# A nanobody against a Flavobacteriaceae Arm DNA-binding domain-containing protein

A glutamate in a surface loop was the most distinctive residue of the site, a negative charge among histidines, asparagines and tyrosines. It belonged to an Arm DNA-binding domain-containing protein from Flavobacteriaceae, possibly represented here by a single domain. All structures and binding effects were predicted by computation, not measured.

Target sequence: MTSNAKIVLRKKPNKNGLYPLAIRISKNRHSNYHYIGHYIELEYWDEKNIRVRKSHPNAANLNNLLVKKLSEANKMLMDLQAEKTRFIIKSY

Starting nanobody: EVQLQASGGGFVQPGGSLRLSCAASGATSNTYRMGWFRQAPGKEREFVSAIRVSGGTKHYYADSVKGRFTISRDNSKNTVYLQMNSLRAEDTATYYCAWIDKNNSYGYYDYWGQGTQVTVSS

A model of the two together, with the target as the first chain:
Amino acid sequence: MTSNAKIVLRKKPNKNGLYPLAIRISKNRHSNYHYIGHYIELEYWDEKNIRVRKSHPNAANLNNLLVKKLSEANKMLMDLQAEKTRFIIKSY
Amino acid sequence: EVQLQASGGGFVQPGGSLRLSCAASGATSNTYRMGWFRQAPGKEREFVSAIRVSGGTKHYYADSVKGRFTISRDNSKNTVYLQMNSLRAEDTATYYCAWIDKNNSYGYYDYWGQGTQVTVSS
């Protein structure tokens, strides 16, 4: 599989000094970002464990949302791969 | 409903100091973020500094003010302060304070105070 999805915090803050949470979808060495509409302070991002730190007041809800969005992205990538395989077979 | 009163602006020479205050009333949460923003004529509003209270206290600064400005709070008065040292002409602006409730993660501030003018000029 040449595509993957990953939870990220984007490095550029908005004009209020807050950083957007997103799902990065990488395909064929190109990345696109799906923004989930939620923002945190940089210090609440756990880069090692790829999650919002428990010290954030909304950590549980944000991490649950991020897991849900990642699962949706992975499902979409799996469906596209299966569809691509069927198309190749039919073209013979 | 949170109401915010900003004060402490004035005229000061370059290199001088000012202390801004933002008093909050109607706040019911002990978990929040308060921020300072500024806007000069003809420019967009920009982030200056913020304090996050959530079990402990965390402080945030724009790069342009790090080392010169200090944000702090007084729990007994529900008031946040911005100590501004080594002021420069480019710090001239209307300064606003703003409030985020703990449950808002949409990247904007829910409540805004009236501005207080800071003018740094020879």
């Amino acid at each position: 599989m040449t595509s993957n999805a990953k939870i990220v915090l984007r490095k550029k803050p908005n004009k209020n000094g807050l950083y957007p949470l997103a799902i990065r979808i990488s395909k064929n060495r190109h990345s696109n970002y799906h923004y989930i509409g939620h923002y945190i302070e940089l210090e609440y991002w756990d880069e090692k464990n790829i999650r919002v730190r428990k010290s954030h007041p909304n950590a549980a809800n944000l991490n649950n949302l991020l897991v849900k969005k990642l699962s949706e992205a992975n499902k979409m990538l799996m469906d596209l791969q299966a569809e691509k395989t069927r198309f190749i077979i039919k073209s013979y | 409903e949170v109401q915010l009163q900003a004060s402490g602006g004035g005229f000061v020479q370059p290199g001088g100091s000012l202390r801004l205050s933002c008093a909050a009333s109607g706040a019911t949460s002990n978990t929040y973020r308060m921020g300072w923003f500024r806007q000069a004529p003809g420019k967009e509003r920009e982030f200056v500094s913020a304090i996050r209270v959530s079990g402990g206290t965390k402080h945030y600064y724009a790069d342009s003010v790090k080392g010169r400005f200090t944000i702090s709070r007084d729990n007994s008065k529900n008031t946040v302060y911005l100590q501004m040292n080594s002021l420069r002409a480019e710090d001239t602006a209307t300064y606003y304070c703003a409030w985020i409730d703990k449950n808002n993660s949409y990247g904007y501030y829910d409540y805004w105070g009236q501005g207080t003018q800071v003018t740094v000029s020879s």

Numbering is sequential along each chain, without an antibody scheme. In the starting model, that glutamate, Glu41, formed salt bridges with binder Arg33 and Arg52, while the binder's CDR3 loop ran past target Asn16, His38 and Tyr39. Each step tested a binder mutation against the parent sequence, the best design up to that point.

## Step 1: p.Tyr106Phe

Tyr106 in CDR3 rested against target His38. Predicted affinity increased when its hydroxyl was removed, and the variant became the parent sequence.

Phenylalanine kept the contact, suggesting that the ring sufficed. Elsewhere, binder Tyr32 gained a hydrogen bond to target Glu41 and settled against Glu41 and Pro57. Binder Thr31, Arg33 and Phe47 lost packing with target Pro57, Glu41 and Gly17, respectively. The benefit may have come from this rearrangement.

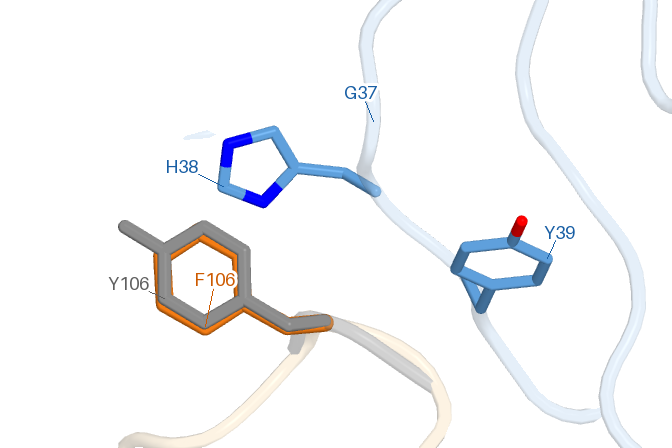
p.Tyr106Phe near target Gly37, His38 and Tyr39, with the old side chain gray, the new one orange and target residues blue. Throughout, dashed lines are the polar contacts of just the one model drawn; the discussion ignores those that don't recur across predictions.

## Step 2: p.Tyr32Trp

Tyr32 in CDR1 now hydrogen-bonded to target Glu41 and lay against it and Pro57. The tryptophan variant scored far below the parent sequence and was discarded. It had no reliable binding pose, perhaps because the larger ring could not place a donor where the hydroxyl had been.

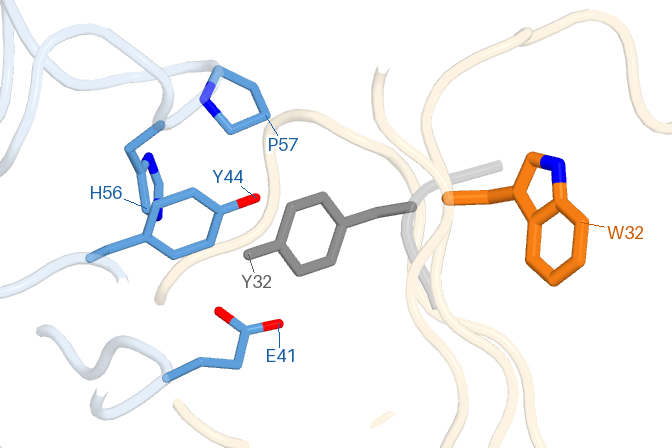
p.Tyr32Trp beside target Glu41, Tyr44, His56 and Pro57.

## Step 3: p.Tyr32Asn

Asparagine offered a small amide in place of the phenol spanning target Glu41 and Pro57. It was predicted to weaken binding greatly, so tyrosine stayed. No dependable complex emerged. Asparagine can donate hydrogen bonds, but was probably too short to reach the carboxylate.

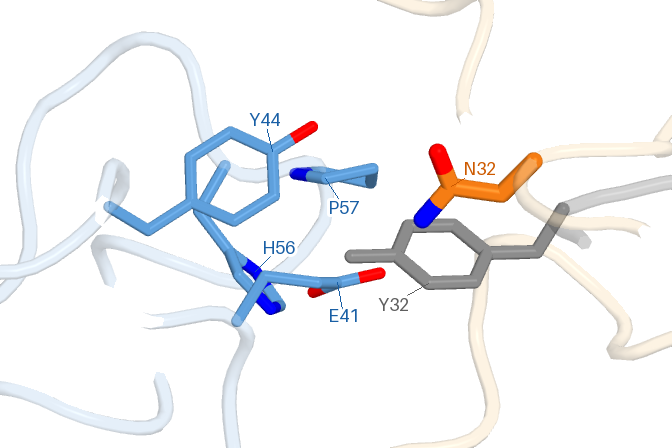
p.Tyr32Asn with target Glu41, Tyr44, His56 and Pro57.

## Step 4: p.Ser105Thr

Ser105 in CDR3 hydrogen-bonded to target His38 and paired backbone to backbone with Tyr39. The threonine variant outperformed the parent sequence in silico and replaced it.

Threonine preserved these bonds and added contact with target Asn58 and Leu62. Its extra methyl group likely filled a small space while leaving the hydroxyl available.

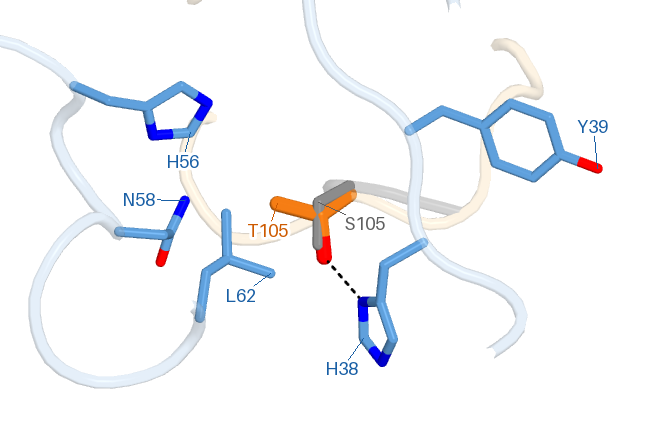
p.Ser105Thr among target His38, Tyr39, His56, Asn58 and Leu62.

## Step 5: p.Thr105Ile

Isoleucine retained the branching of Thr105, which bonded to target His38 and Tyr39 and touched Asn58 and Leu62. Predicted affinity decreased sharply, and the mutation was dropped. The model could not place the binder with confidence. A similar shape apparently could not compensate for the missing hydroxyl.

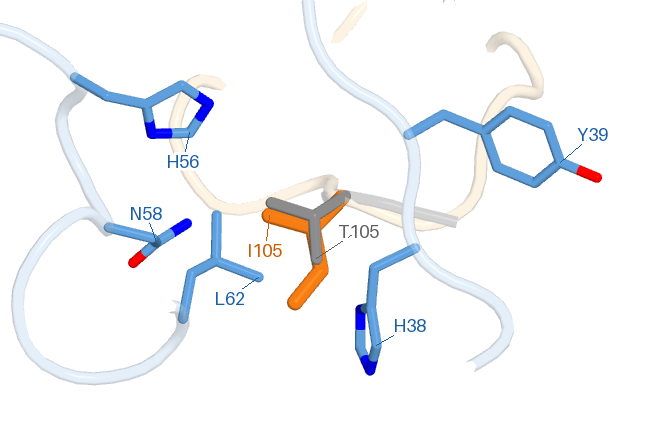
p.Thr105Ile near target His38, Tyr39, His56, Asn58 and Leu62.

## Step 6: p.Arg33Gly

Arg33 in CDR1 formed a salt bridge with target Glu41, touched Leu18 and hydrogen-bonded to the Asn16 backbone. With glycine, the design was expected to be a much weaker binder and was set aside. Its pose was uncertain, plausibly because both the charge and the reach of the side chain were gone.

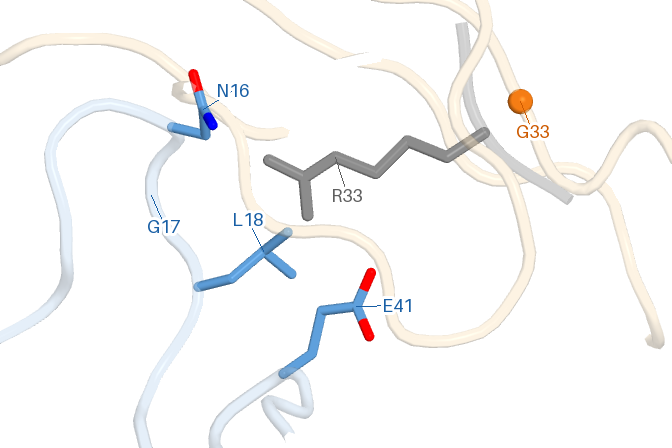
p.Arg33Gly, overlaid on the parent pose, with target Asn16, Gly17, Leu18 and Glu41.

## Step 7: p.Thr105Tyr

Tyrosine put a hydroxyl on a long aromatic side chain where Thr105 had nestled by target His38, Asn58 and Leu62. This variant underperformed severely in silico and was rejected. No credible pose was found. The hydroxyl presumably had to sit close to the backbone, with little bulk around it.

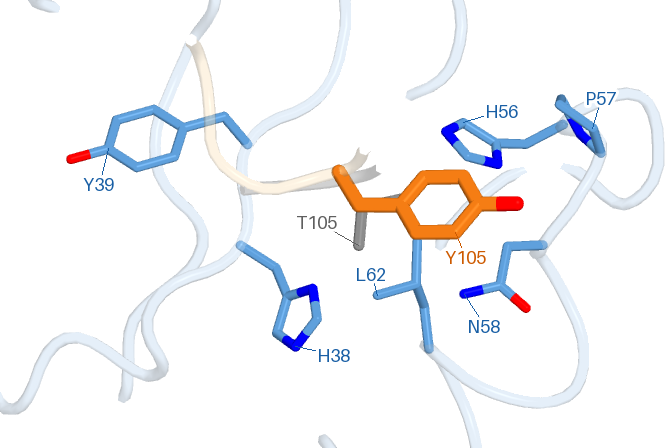
p.Thr105Tyr amid target His38, Tyr39, His56, Pro57, Asn58 and Leu62.

## Step 8: p.Tyr108Glu

Tyr108 in CDR3 only grazed target Asn16. Glutamate left predicted affinity about the same, and the parent sequence was retained. The new residue hydrogen-bonded to Asn16, but a bond at the interface's edge may barely repay the cost of displacing water.

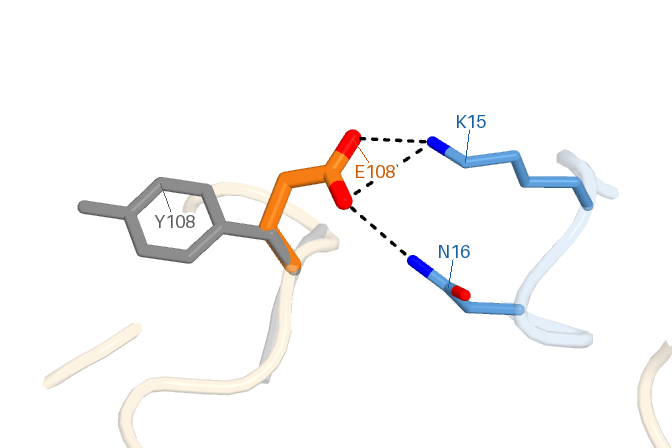
p.Tyr108Glu beside target Lys15 and Asn16.

## Step 9: p.Tyr32Phe

Phenylalanine kept the ring of Tyr32, which touched target Glu41 and Pro57, but lacked the hydroxyl that bonded to Glu41. The variant scored far below the parent sequence and was not kept.

Phe32 made no lasting contact with the target. Binder Lys102 gained contact with target Pro57, and the backbone of binder Ser54 lost a hydrogen bond to target Tyr44. The hydroxyl seemed to anchor the whole ring, unlike the dispensable one at binder position 106.

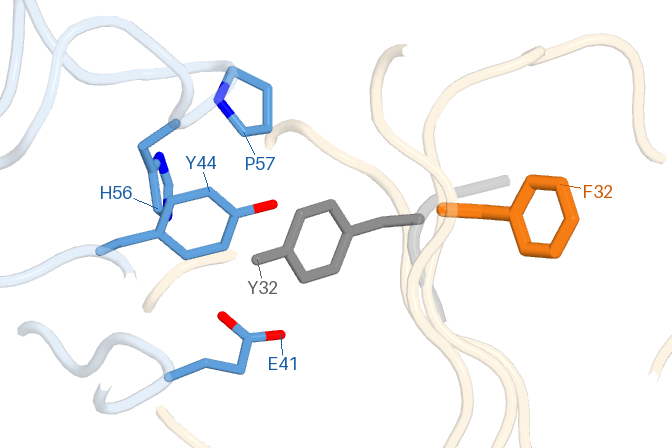
p.Tyr32Phe near target Glu41, Tyr44, His56 and Pro57.

## Step 10: p.Gly107Phe

Gly107 in CDR3 used its backbone to hydrogen-bond to target Asn14 and Asn16. Phenylalanine was predicted to weaken binding substantially, and glycine remained. The complex was not reliably modelled, probably because a side chain obstructed the backbone's close approach.

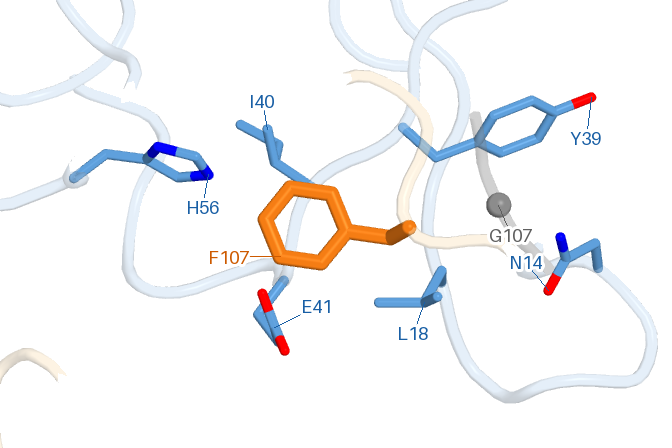
p.Gly107Phe, superimposed on the parent pose, with target Asn14, Leu18, Tyr39, Ile40, Glu41 and His56.

## Step 11: p.Thr105Leu

Leucine brought a purely hydrocarbon side chain to where Thr105 bonded to target His38 and touched Leu62. A large decrease in predicted affinity ruled it out. The binder had no convincing placement, suggesting again that hydrophobic bulk could not replace the polar contact.

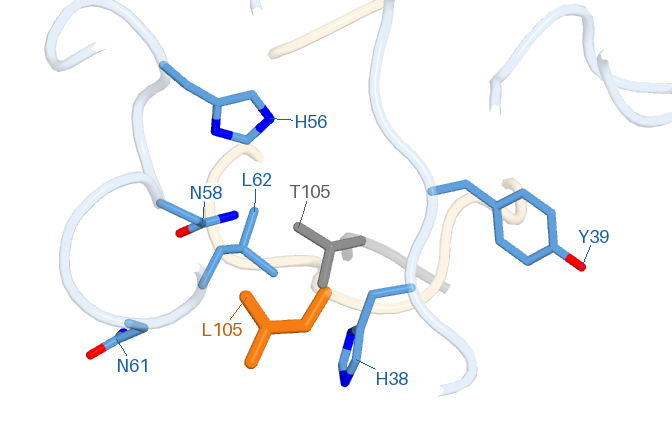
p.Thr105Leu among target His38, Tyr39, His56, Asn58, Asn61 and Leu62.

## Step 12: p.Arg33His

Histidine replaced the arginine that linked target Asn16, Leu18 and Glu41. The design was expected to be a far weaker binder and went no further. Its pose was unresolved. Shorter and mostly uncharged at neutral pH, histidine likely could not sustain the salt bridge.

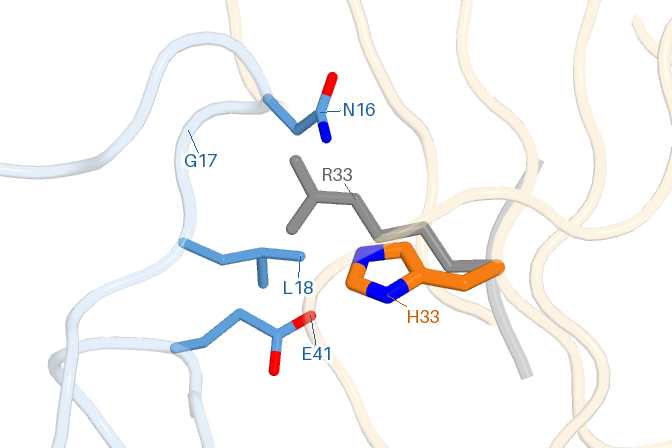
p.Arg33His, laid over the parent pose, with target Asn16, Gly17, Leu18 and Glu41.

## Step 13: p.Arg52His

In the parent sequence, Arg52 of CDR2 now formed its salt bridge with target Glu43, and both hydrogen-bonded to and lay against Tyr44. The histidine variant underperformed by a wide margin in silico, so arginine stayed.

His52 touched both residues and hydrogen-bonded to Glu43, but without a salt bridge. Binder Phe47, Tyr60 and Ile100 gained contacts with target Gly17, the Glu43 backbone and Leu18, respectively. However, binder Tyr32 lost its hold on target Glu41, and binder Arg33 lost its bond to the target's Asn16 backbone. These losses and the missing charge pair probably outweighed the gains.

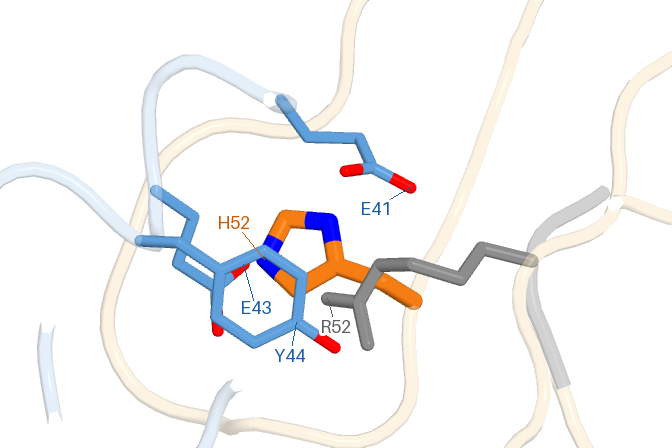
p.Arg52His beside target Glu41, Glu43 and Tyr44.

## Step 14: p.Tyr32Met

Flexible methionine took the place of the tyrosine contacting target Glu41 and Pro57. Predicted affinity decreased steeply, and the variant was discarded.

Met32 found no stable partner and the binder shifted. Its Arg33 lost contact with target Leu18 and the Asn16 backbone, and its Arg52 lost the salt bridge to target Glu43. Tyr32 thus appeared to help orient the wider interface.

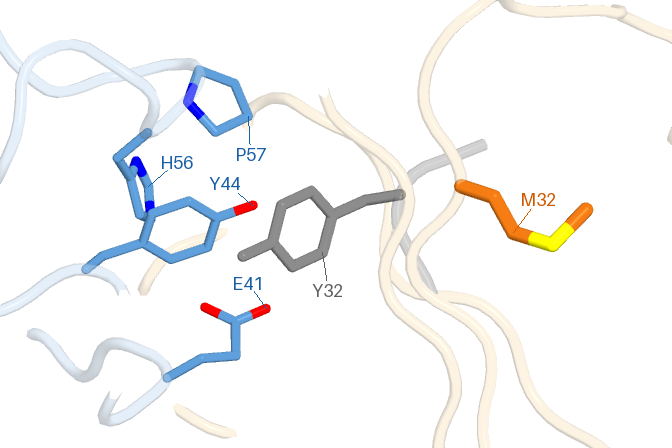
p.Tyr32Met with target Glu41, Tyr44, His56 and Pro57.

## Step 15: p.Thr105Pro

Proline was substituted for Thr105, whose backbone paired with target Tyr39 alongside the bond to His38. It scored far below the parent sequence and was rejected. No trustworthy pose resulted. Proline lacks both a hydroxyl and a backbone NH, so it may have disrupted both interactions.

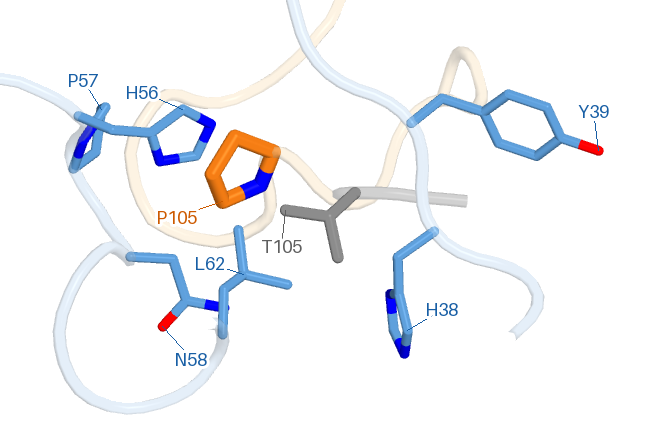
p.Thr105Pro amid target His38, Tyr39, His56, Pro57, Asn58 and Leu62.

## Step 16: p.Thr105Asp

Aspartate placed a small, charged group where Thr105 met target His38, Asn58 and Leu62. The mutation was predicted to weaken binding drastically and was not adopted. The binding mode was uncertain. A carboxylate cannot donate a hydrogen bond and was probably costly to bury beside leucine.

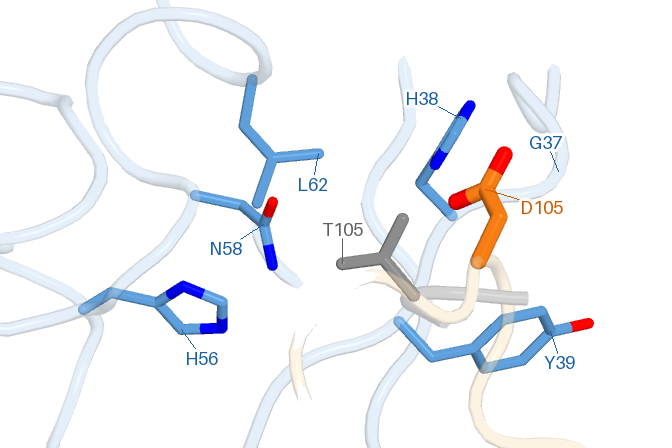
p.Thr105Asp, overlaid on the parent pose, with target Gly37, His38, Tyr39, His56, Asn58 and Leu62.

## Step 17: p.Gly107Ile

Isoleucine added a branched side chain to the backbone that bonded to target Asn14 and Asn16. The variant was expected to be a much weaker binder, and glycine was kept. As with phenylalanine, no reliable pose formed, pointing to limited room or a backbone conformation suited to glycine.

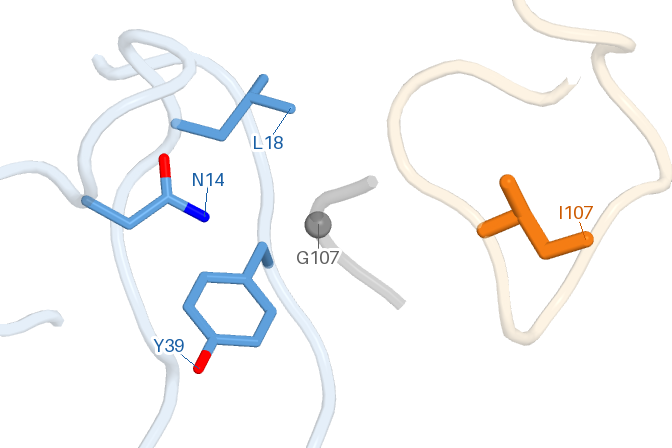
p.Gly107Ile, superimposed on the parent pose, with target Asn14, Leu18 and Tyr39.

## Step 18: p.Ile100Thr

Ile100 in CDR3 made only glancing contact with target Leu18. Threonine scored far below the parent sequence and was dropped. The pose became unreliable, which so slight a contact did not explain. A larger nonpolar residue may have been needed to support the loop.

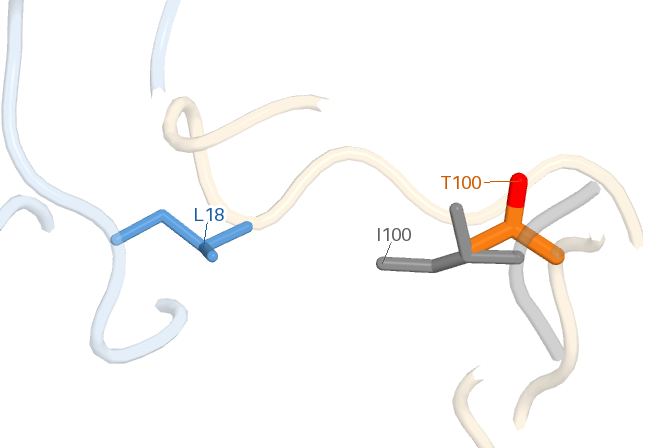
p.Ile100Thr, laid over the parent pose, beside target Leu18.

## Step 19: p.Ile100Leu

Leucine moved the branch point of the side chain that brushed target Leu18. This variant outperformed the parent sequence in silico and was carried forward.

Leu100 still only skimmed Leu18, while hydrogen bonds from binder Arg33 to the target's Asn16 backbone and from the binder's Ser54 backbone to target Tyr44 disappeared. The contacts did not explain the gain, though leucine may have fitted better within the binder.

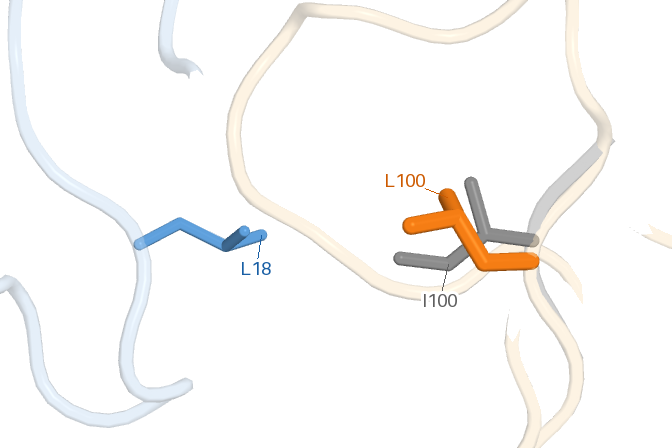
p.Ile100Leu beside target Leu18.

## The resulting design

The best design, p.Ile100Leu + p.Ser105Thr + p.Tyr106Phe, scored far above the starting nanobody and had a confidently predicted interface.

Final sequence: EVQLQASGGGFVQPGGSLRLSCAASGATSNTYRMGWFRQAPGKEREFVSAIRVSGGTKHYYADSVKGRFTISRDNSKNTVYLQMNSLRAEDTATYYCAWLDKNNTFGYYDYWGQGTQVTVSS

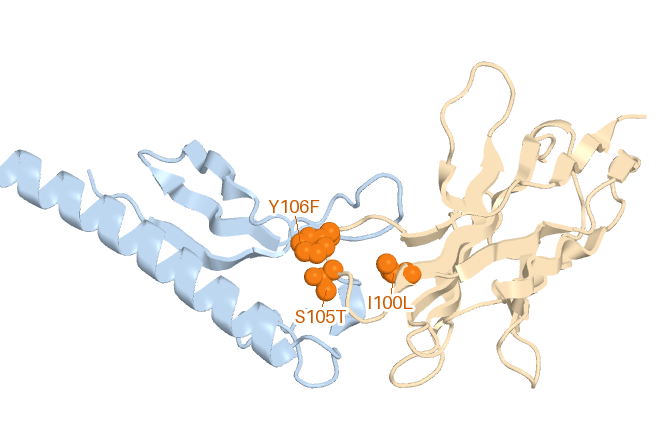
The whole final complex, with the target pale blue, the binder pale orange and side chains that differ from the start as orange spheres.

## What the target wanted from a binder

At the target's acidic patch, the predictions favored long side chains that donate hydrogen bonds: binder Tyr32 and Arg33 for Glu41, and binder Arg52 for Glu43 and Tyr44. They disfavored every tested replacement of Tyr32, even phenylalanine, and any tested loss of these arginines.

In CDR3, they favored a small, neutral, hydroxyl-bearing residue at binder position 105, ideally threonine, facing target His38 with its backbone paired to Tyr39. Bulk, negative charge and proline were to be avoided there. Position 106 did better with phenylalanine than tyrosine against His38, and position 107 called for glycine rather than a large hydrophobic residue beside target Asn14 and Asn16. Position 100 preferred leucine to isoleucine and did not tolerate threonine, while position 108 accepted tyrosine or glutamate.

Binder Phe37, Phe47 and Tyr109 also contacted target Asn16, with binder Lys58 and Tyr60 at target Glu43 and binder Lys102 at target Asn58, but none was varied. Overall, the predictions favored small changes of shape that preserved the central salt bridges and hydrogen bonds.